Side-chain replacements in a nanobody directed at thioredoxin

An aspartate projects from a helix of the target, thioredoxin, setting a negative charge beside a hydrophobic patch of valine and isoleucine. The starting nanobody is modelled across this surface. All structures and binding outcomes here are computed, with no measured affinities behind them.

Target sequence: MKFEQPDDIQLDGLAERLDGLEETWGNALEKNLIEMNLDPNLKHSVIFIDNLETRVFCCEECDHWRRVEIRVYNEIADRKMCEDCDENY

Starting nanobody: QVQLVESGGGLVQAGDSLRLSCAASGLTFSITRMGWFRQAPGREREFVASIFWDGFTSYGTDSVKGRFAISRDNAKNTMYLQMNSLKPEDTAVYYCAAAVKLPTGVYDEYWGQGTQVTVSS

Computed backbone of the complex, before any changes:
Amino acid sequence: MKFEQPDDIQLDGLAERLDGLEETWGNALEKNLIEMNLDPNLKHSVIFIDNLETRVFCCEECDHWRRVEIRVYNEIADRKMCEDCDENY
Amino acid sequence: QVQLVESGGGLVQAGDSLRLSCAASGLTFSITRMGWFRQAPGREREFVASIFWDGFTSYGTDSVKGRFAISRDNAKNTMYLQMNSLKPEDTAVYYCAAAVKLPTGVYDEYWGQGTQVTVSS
Repeated sequence: MKFEQPDDIQLDGLAERLDGLEETWGNALEKNLIEMNLDPNLKHSVIFIDNLETRVFCCEECDHWRRVEIRVYNEIADRKMCEDCDENY
Repeated sequence: QVQLVESGGGLVQAGDSLRLSCAASGLTFSITRMGWFRQAPGREREFVASIFWDGFTSYGTDSVKGRFAISRDNAKNTMYLQMNSLKPEDTAVYYCAAAVKLPTGVYDEYWGQGTQVTVSS
């Protein structure tokens, strides 16, 4: 299965739209891909996921989209999360 | 060429556990990310989980959080999906996918043929 990948400008724009949202991974991606006139099936591309997650991630603790720069490893939970959630441990 | 082979599927009862494996083989490659997807008959394919080479994980649906856990063994180029507390709603064909960098600079994704998981009530 092959997908036409967004360029860096499109990925940066998508990350800006996602940053701060409180939505599930699938819903957030589908809505915003469609609004940017990108293929919503990109959410099924591991290359796309790889490229997007150099910019933003969906924090599993709070279900908010955050910039990767605030992603930290939490030893108590044994997983990565955003800095705000990490401070609650 | 890179080949992905899923294993570990089967028929189980609700509440049971299964562990799926996805092994990557072939000549000279580097895997940045691997992921699990599933598709039930008549339904759209659904993202389940992915794992980056450094161990960072992402999960696609709230219904699997806390019950499914993805992991990988980079030495074996193998990814696992531990599925606990299985429900009939988890019945699907589970596919693995991998983002692969070849020495030529080609960056492409590969898919397995899928493994059936059936959960009876």

Numbering runs sequentially along each chain, without an antibody scheme, and every replaced residue belongs to the binder.

Round 1. Phenylalanine stands in place of Asp108, a CDR3 residue salt-bridged to target Lys2. Binding is expected to decrease sharply relative to the starting design, which is retained. No reliable pose emerges, so contacts cannot explain the loss.

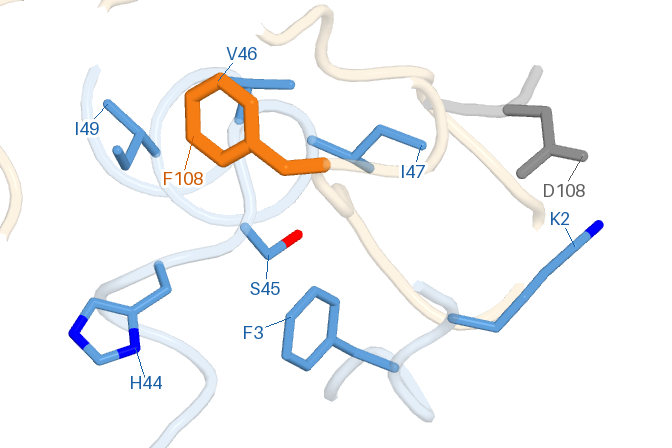
Phenylalanine in place of Asp108, overlaid on the earlier pose near target Lys2 and Phe3, with the old side chain gray, the new orange and target residues blue. Only one of the repeated predictions is pictured each time, with dashes for its possible hydrogen bonds; the discussion ignores those that don't recur across predictions.

Round 2. The variant has glycine in place of Arg33, phenylalanine in place of Tyr59 and aspartate in place of Tyr107. On the target, the arginine pairs with Asp50 and Glu53, the first tyrosine meets Glu60, and the second engages Ile47 and Asp50. The variant roughly keeps its predicted affinity and is not adopted. Those salt bridges vanish, as does the one to target Lys2, but binder Phe37 reaches target Ile49 and binder Thr57 gains a backbone hydrogen bond to target Lys80, perhaps compensating.

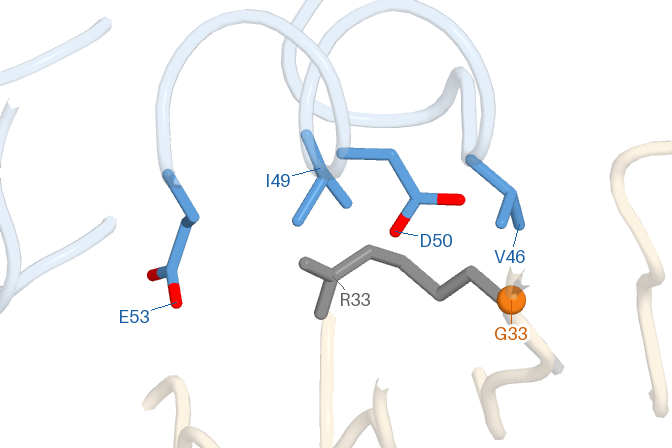
Glycine in place of Arg33, beside target Asp50 and Glu53.

Round 3. Leucine in place of Phe56 accompanies glycine in place of Tyr107 and arginine in place of Glu109. The phenylalanine rests on target Phe57, Arg71 and Lys80, the tyrosine bonds to target Asp50, and the glutamate to target Ser45 and the Val46 backbone. Modelled binding is severely impaired. No dependable complex results, and lost packing and charge reversal are both plausible causes.

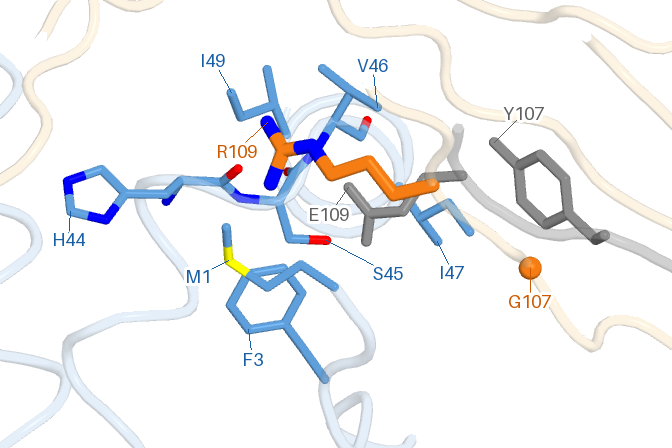
Arginine in place of Glu109 and glycine in place of Tyr107, overlaid on the earlier pose near target Ser45, Val46 and Ile47.

Round 4. CDR2 receives tryptophan in place of Phe56, which lies against target Phe57, Arg71 and Lys80, and histidine in place of Tyr59, which touches target Glu60. The pair makes the predicted interaction stronger and is carried forward. Tryptophan keeps the packing and hydrogen-bonds to target Glu53, while histidine bonds to Glu60 through backbone and side chain. Both rings offer NH donors suited to carboxylates, so either may contribute.

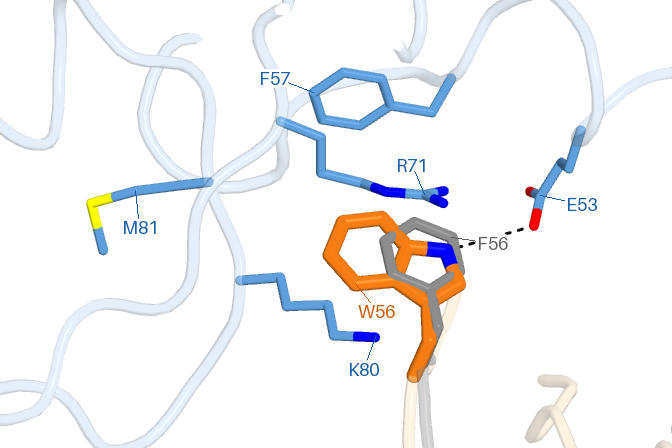
Tryptophan in place of Phe56, among target Glu53, Phe57, Arg71 and Lys80.

Round 5. Lysine in place of Arg33 joins arginine in place of Trp56 and tyrosine in place of His59. The outgoing residues engage, respectively, target Asp50 and Glu53, the Phe57 patch, and Glu60. The variant is predicted to associate far less readily than the best design so far. Its pose is uncertain, though arginine may be repelled by target Arg71 and Lys80.

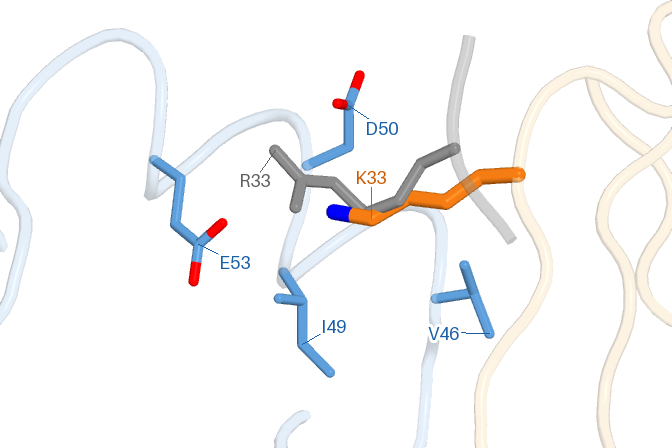
Lysine in place of Arg33, near target Asp50 and Glu53.

Round 6. Tyrosine appears in place of Arg33, the partner of target Asp50 and Glu53, with histidine in place of Tyr107, which leans on target Ile47. The binder is expected to bind less tightly. Histidine still meets Ile47, and the new tyrosine covers target Val46, Ile49 and Asp50. Covering a carboxylate with a bulky neutral ring may be costly, but neither replacement is tested alone.

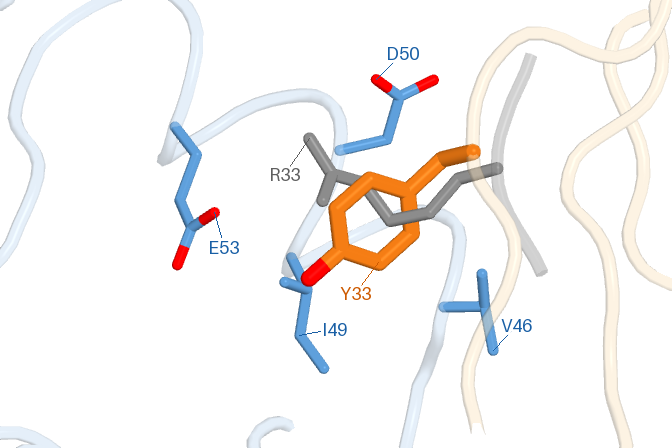
Tyrosine in place of Arg33, with target Val46, Ile49 and Asp50.

Round 7. Proline stands in place of Ala99, a CDR3 residue touching target Val46 and Ile47. Binding is expected to increase greatly, and the replacement is kept. Proline extends the packing to target Asp50, and its ring probably fills space while stiffening the loop. Other contacts shift too: binder Asp54 gains a salt bridge to target Arg71, and a backbone hydrogen bond to target His44 passes from binder Arg45 to Phe47.

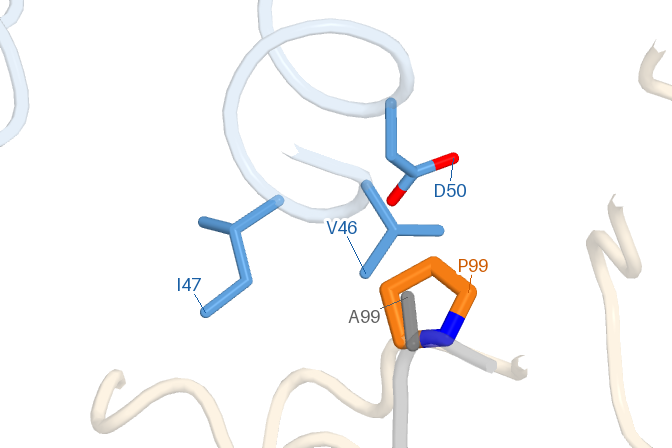
Proline in place of Ala99, beside target Val46, Ile47 and Asp50.

Round 8. CDR2 takes serine in place of Gly55, which has no persistent target contact. The variant loses much of its predicted affinity. Serine makes no lasting contact either, and binder Lys65 loses its bond to the backbone of target Glu60. The loop may need a backbone conformation that glycine adopts more easily.

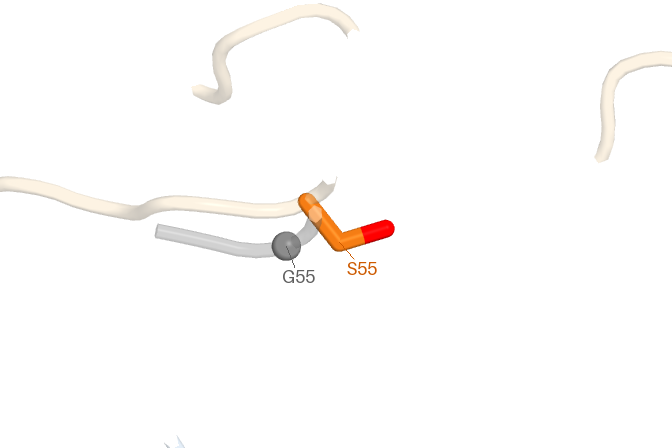
Serine in place of Gly55, with no target residue near enough to draw.

Round 9. Alanine in place of Arg33 comes with arginine in place of Trp56 and leucine in place of Tyr107. The original side chains meet, respectively, target Asp50 and Glu53, the patch around Phe57 and Met81, and Ile47, Asp50 and Asn51. Computed binding is heavily impaired. Without a trustworthy pose, the loss cannot be traced to any one contact.

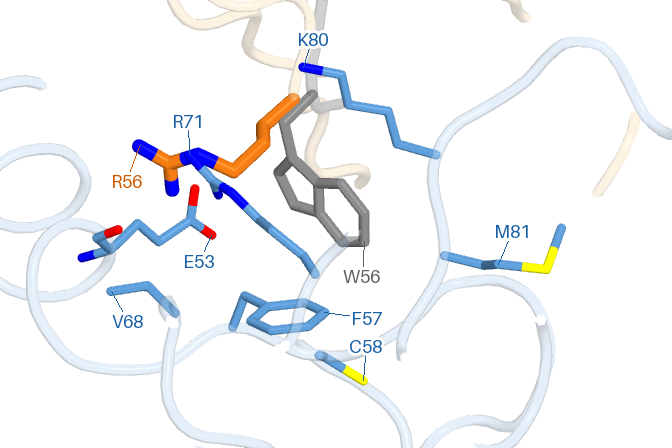
Arginine in place of Trp56, overlaid on the earlier pose near target Phe57, Arg71 and Lys80.

Round 10. This round puts asparagine in place of Ser58, phenylalanine in place of Lys101 and arginine in place of Tyr107. On the target, the serine bonds to Glu53, the lysine grazes Asn51, and the tyrosine covers Ile47 while bonding to Asp50 and Asn51. The modelled interaction becomes much weaker. Asparagine keeps the Glu53 bond, arginine pairs with Asp50, and phenylalanine finds no stable partner. Lost Ile47 packing or an exposed aromatic ring may outweigh the new salt bridge.

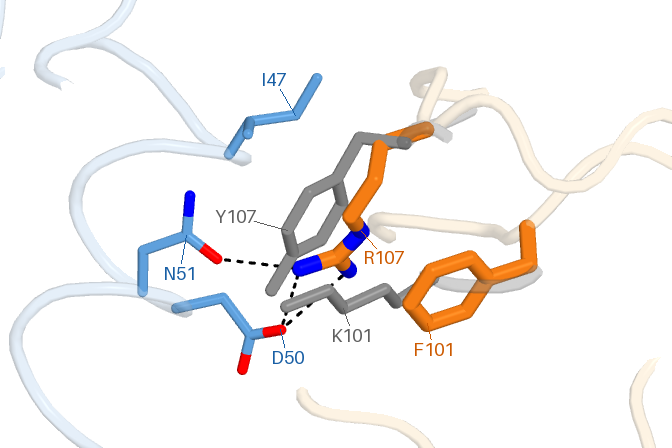
Arginine in place of Tyr107 and phenylalanine in place of Lys101, with target Ile47, Asp50 and Asn51.

Round 11. Leucine enters in place of Gly35, which lacks a steady partner, and methionine in place of Tyr107, which engages target Ile47, Asp50 and Asn51. The binder is expected to bind about as tightly, and neither replacement is kept. Leucine reaches target Ile49 and binder Trp111 meets target Val46, whereas methionine only brushes the helix. Added packing may offset the lost hydrogen bonds.

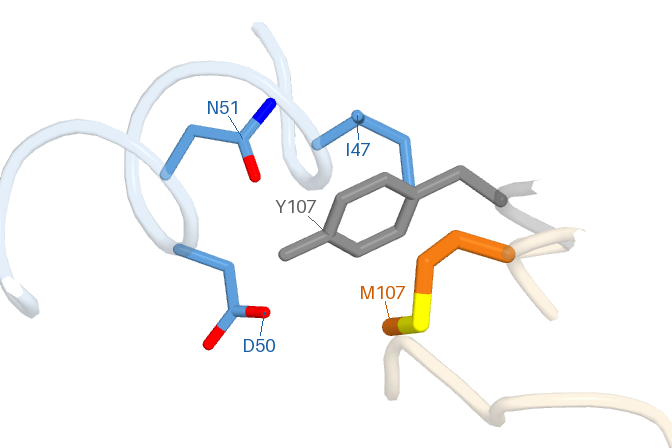
Methionine in place of Tyr107, near target Ile47, Asp50 and Asn51.

Round 12. Leucine in place of Gly35 now accompanies serine in place of Phe52 and phenylalanine in place of His59. The glycine has no regular contact, the outgoing phenylalanine skims target Asp50 and Arg71, and the histidine bonds to target Glu60. Binding is expected to increase greatly, and all three are carried forward. Leucine nestles against target Val46 and Ile49, while the other two make little contact. Binder Trp56 and Trp111 gain target Val72 and Val46, respectively. Better hydrophobic packing is a likely reason, although the credit cannot be divided.

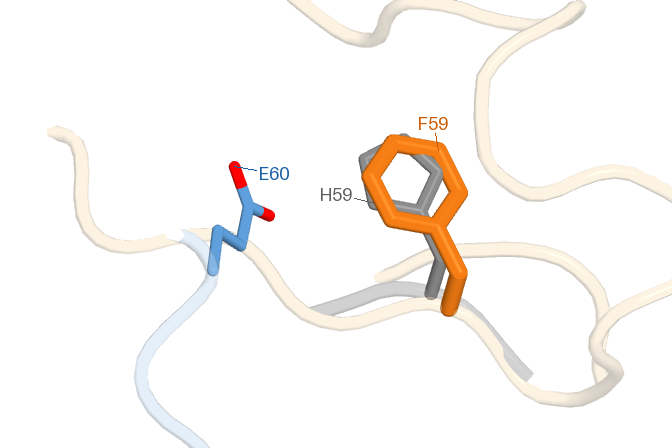
Phenylalanine in place of His59, beside target Glu60.

Round 13. The sole replacement is arginine in place of Trp56, which spans target Phe57, Arg71, Val72, Lys80 and Met81. The variant loses predicted affinity. Arginine touches target Phe57 and Val68 and bonds to the Glu53 backbone, but lies near target Arg71. Repulsion and narrower packing probably account for the decline.

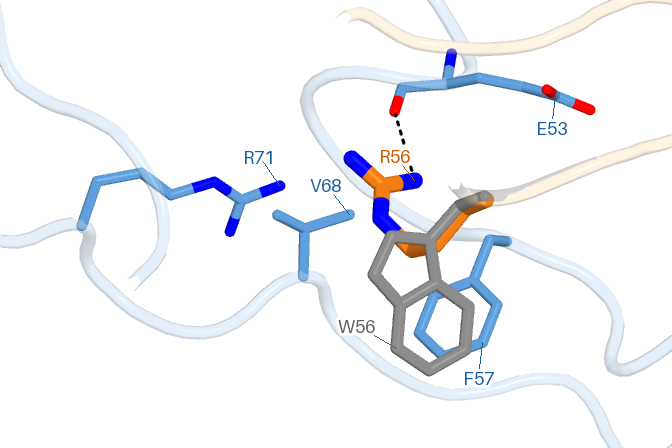
Arginine in place of Trp56, with the old binder overlaid on the new pose near target Glu53, Phe57, Val68 and Arg71.

Round 14. Glycine stands in place of Thr57, which bonds to target Glu60, and glutamate in place of Tyr107, which engages target Ile47 and Asp50. Predicted binding is impaired. Glycine gives up the Glu60 bond, and glutamate, although bonding to target Asn51, brings negative charge close to Asp50. Either could matter, but aspartate at 107 is tolerated in round 2, so any charge penalty seems to depend on context.

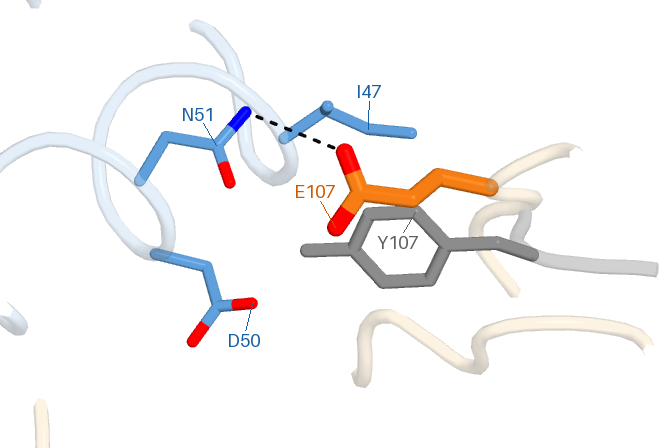
Glutamate in place of Tyr107, with target Ile47, Asp50 and Asn51.

Round 15. Alanine in place of Asp54 is combined with tyrosines in place of Ser58 and Ala98. The serine bonds to target Glu53, while the aspartate and outgoing alanine lightly touch target Lys80 and Val46, respectively. The computed interaction becomes far weaker. No convincing pose is found, and crowding by two large rings is only a conjecture.

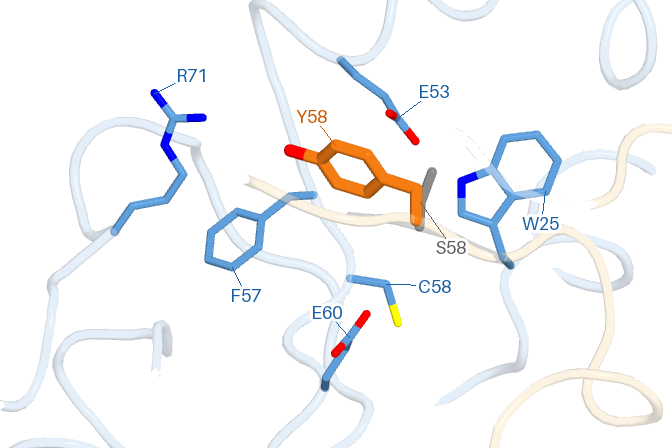
Tyrosine in place of Ser58, overlaid on the earlier pose near target Trp25, Glu53 and Phe57.

Round 16. Arginine in place of Ser50 joins valine in place of Pro99 and threonine in place of Asp108. On the target, the proline presses against Val46 and Asp50, the serine grazes Ile49 and Glu53, and the aspartate skims Ile47. The binder is expected to bind much less tightly. Valine keeps the proline's partners and threonine has none. Arginine pairs with target Asp50 and Glu53, but binder Arg33 loses its bridge to Glu53 and binder Tyr107 its bond to Asp50, suggesting competition for the same acids.

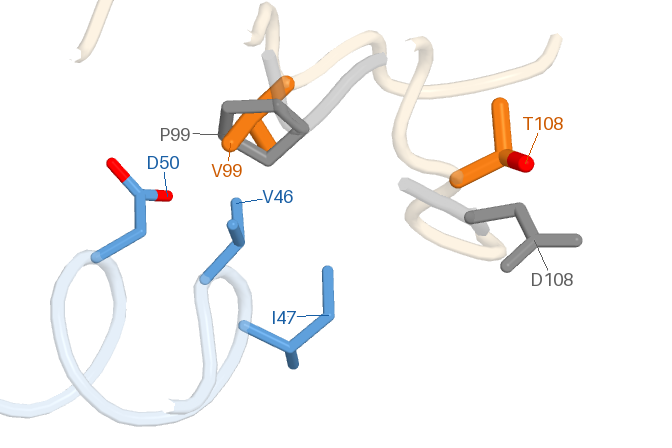
Valine in place of Pro99 and threonine in place of Asp108, near target Val46, Ile47 and Asp50.

The best design overall comes from round 12 and is predicted to bind far better than the start, with a confidently modelled interface. It carries Leu35, Ser52, Trp56, Phe59 and Pro99.

Final sequence: QVQLVESGGGLVQAGDSLRLSCAASGLTFSITRMLWFRQAPGREREFVASISWDGWTSFGTDSVKGRFAISRDNAKNTMYLQMNSLKPEDTAVYYCAAPVKLPTGVYDEYWGQGTQVTVSS

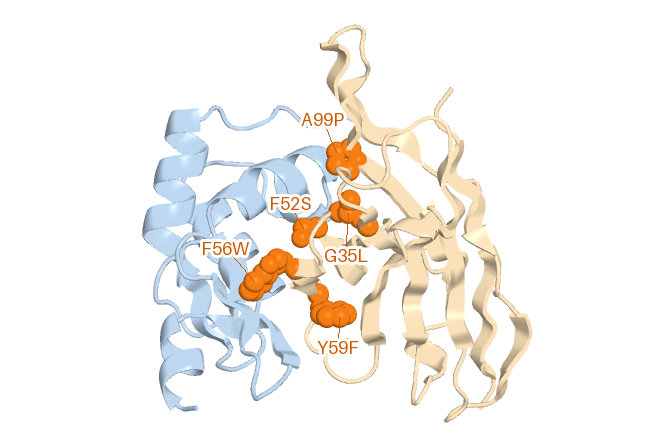
The final complex, with the target pale blue, the binder pale orange and side chains differing from the start as orange spheres.

The predictions favor hydrophobic cover for target Val46, Ile47 and Ile49, supplied by binder Pro99 and Leu35 with the aromatic Phe37, Phe47, Tyr107 and Trp111. Of the retained replacements, only proline shows a benefit in isolation. They also favor a broad aromatic ring at binder position 56, against the target's Phe57 patch, and glycine at the adjoining position 55.

Polar partners complete the interface: binder Arg33, Ser58 and Tyr107 serve target Asp50 and Glu53, while binder Thr57 and Lys65 meet target Glu60 and Asp63. Arg33 and Tyr107 can be exchanged without net cost in some combinations. The predictions argue against arginine at binder position 56, serine at 55 and phenylalanine at 108, and less certainly, since other replacements accompany them, against larger residues at 58 and 98 or arginine at 50 and 109.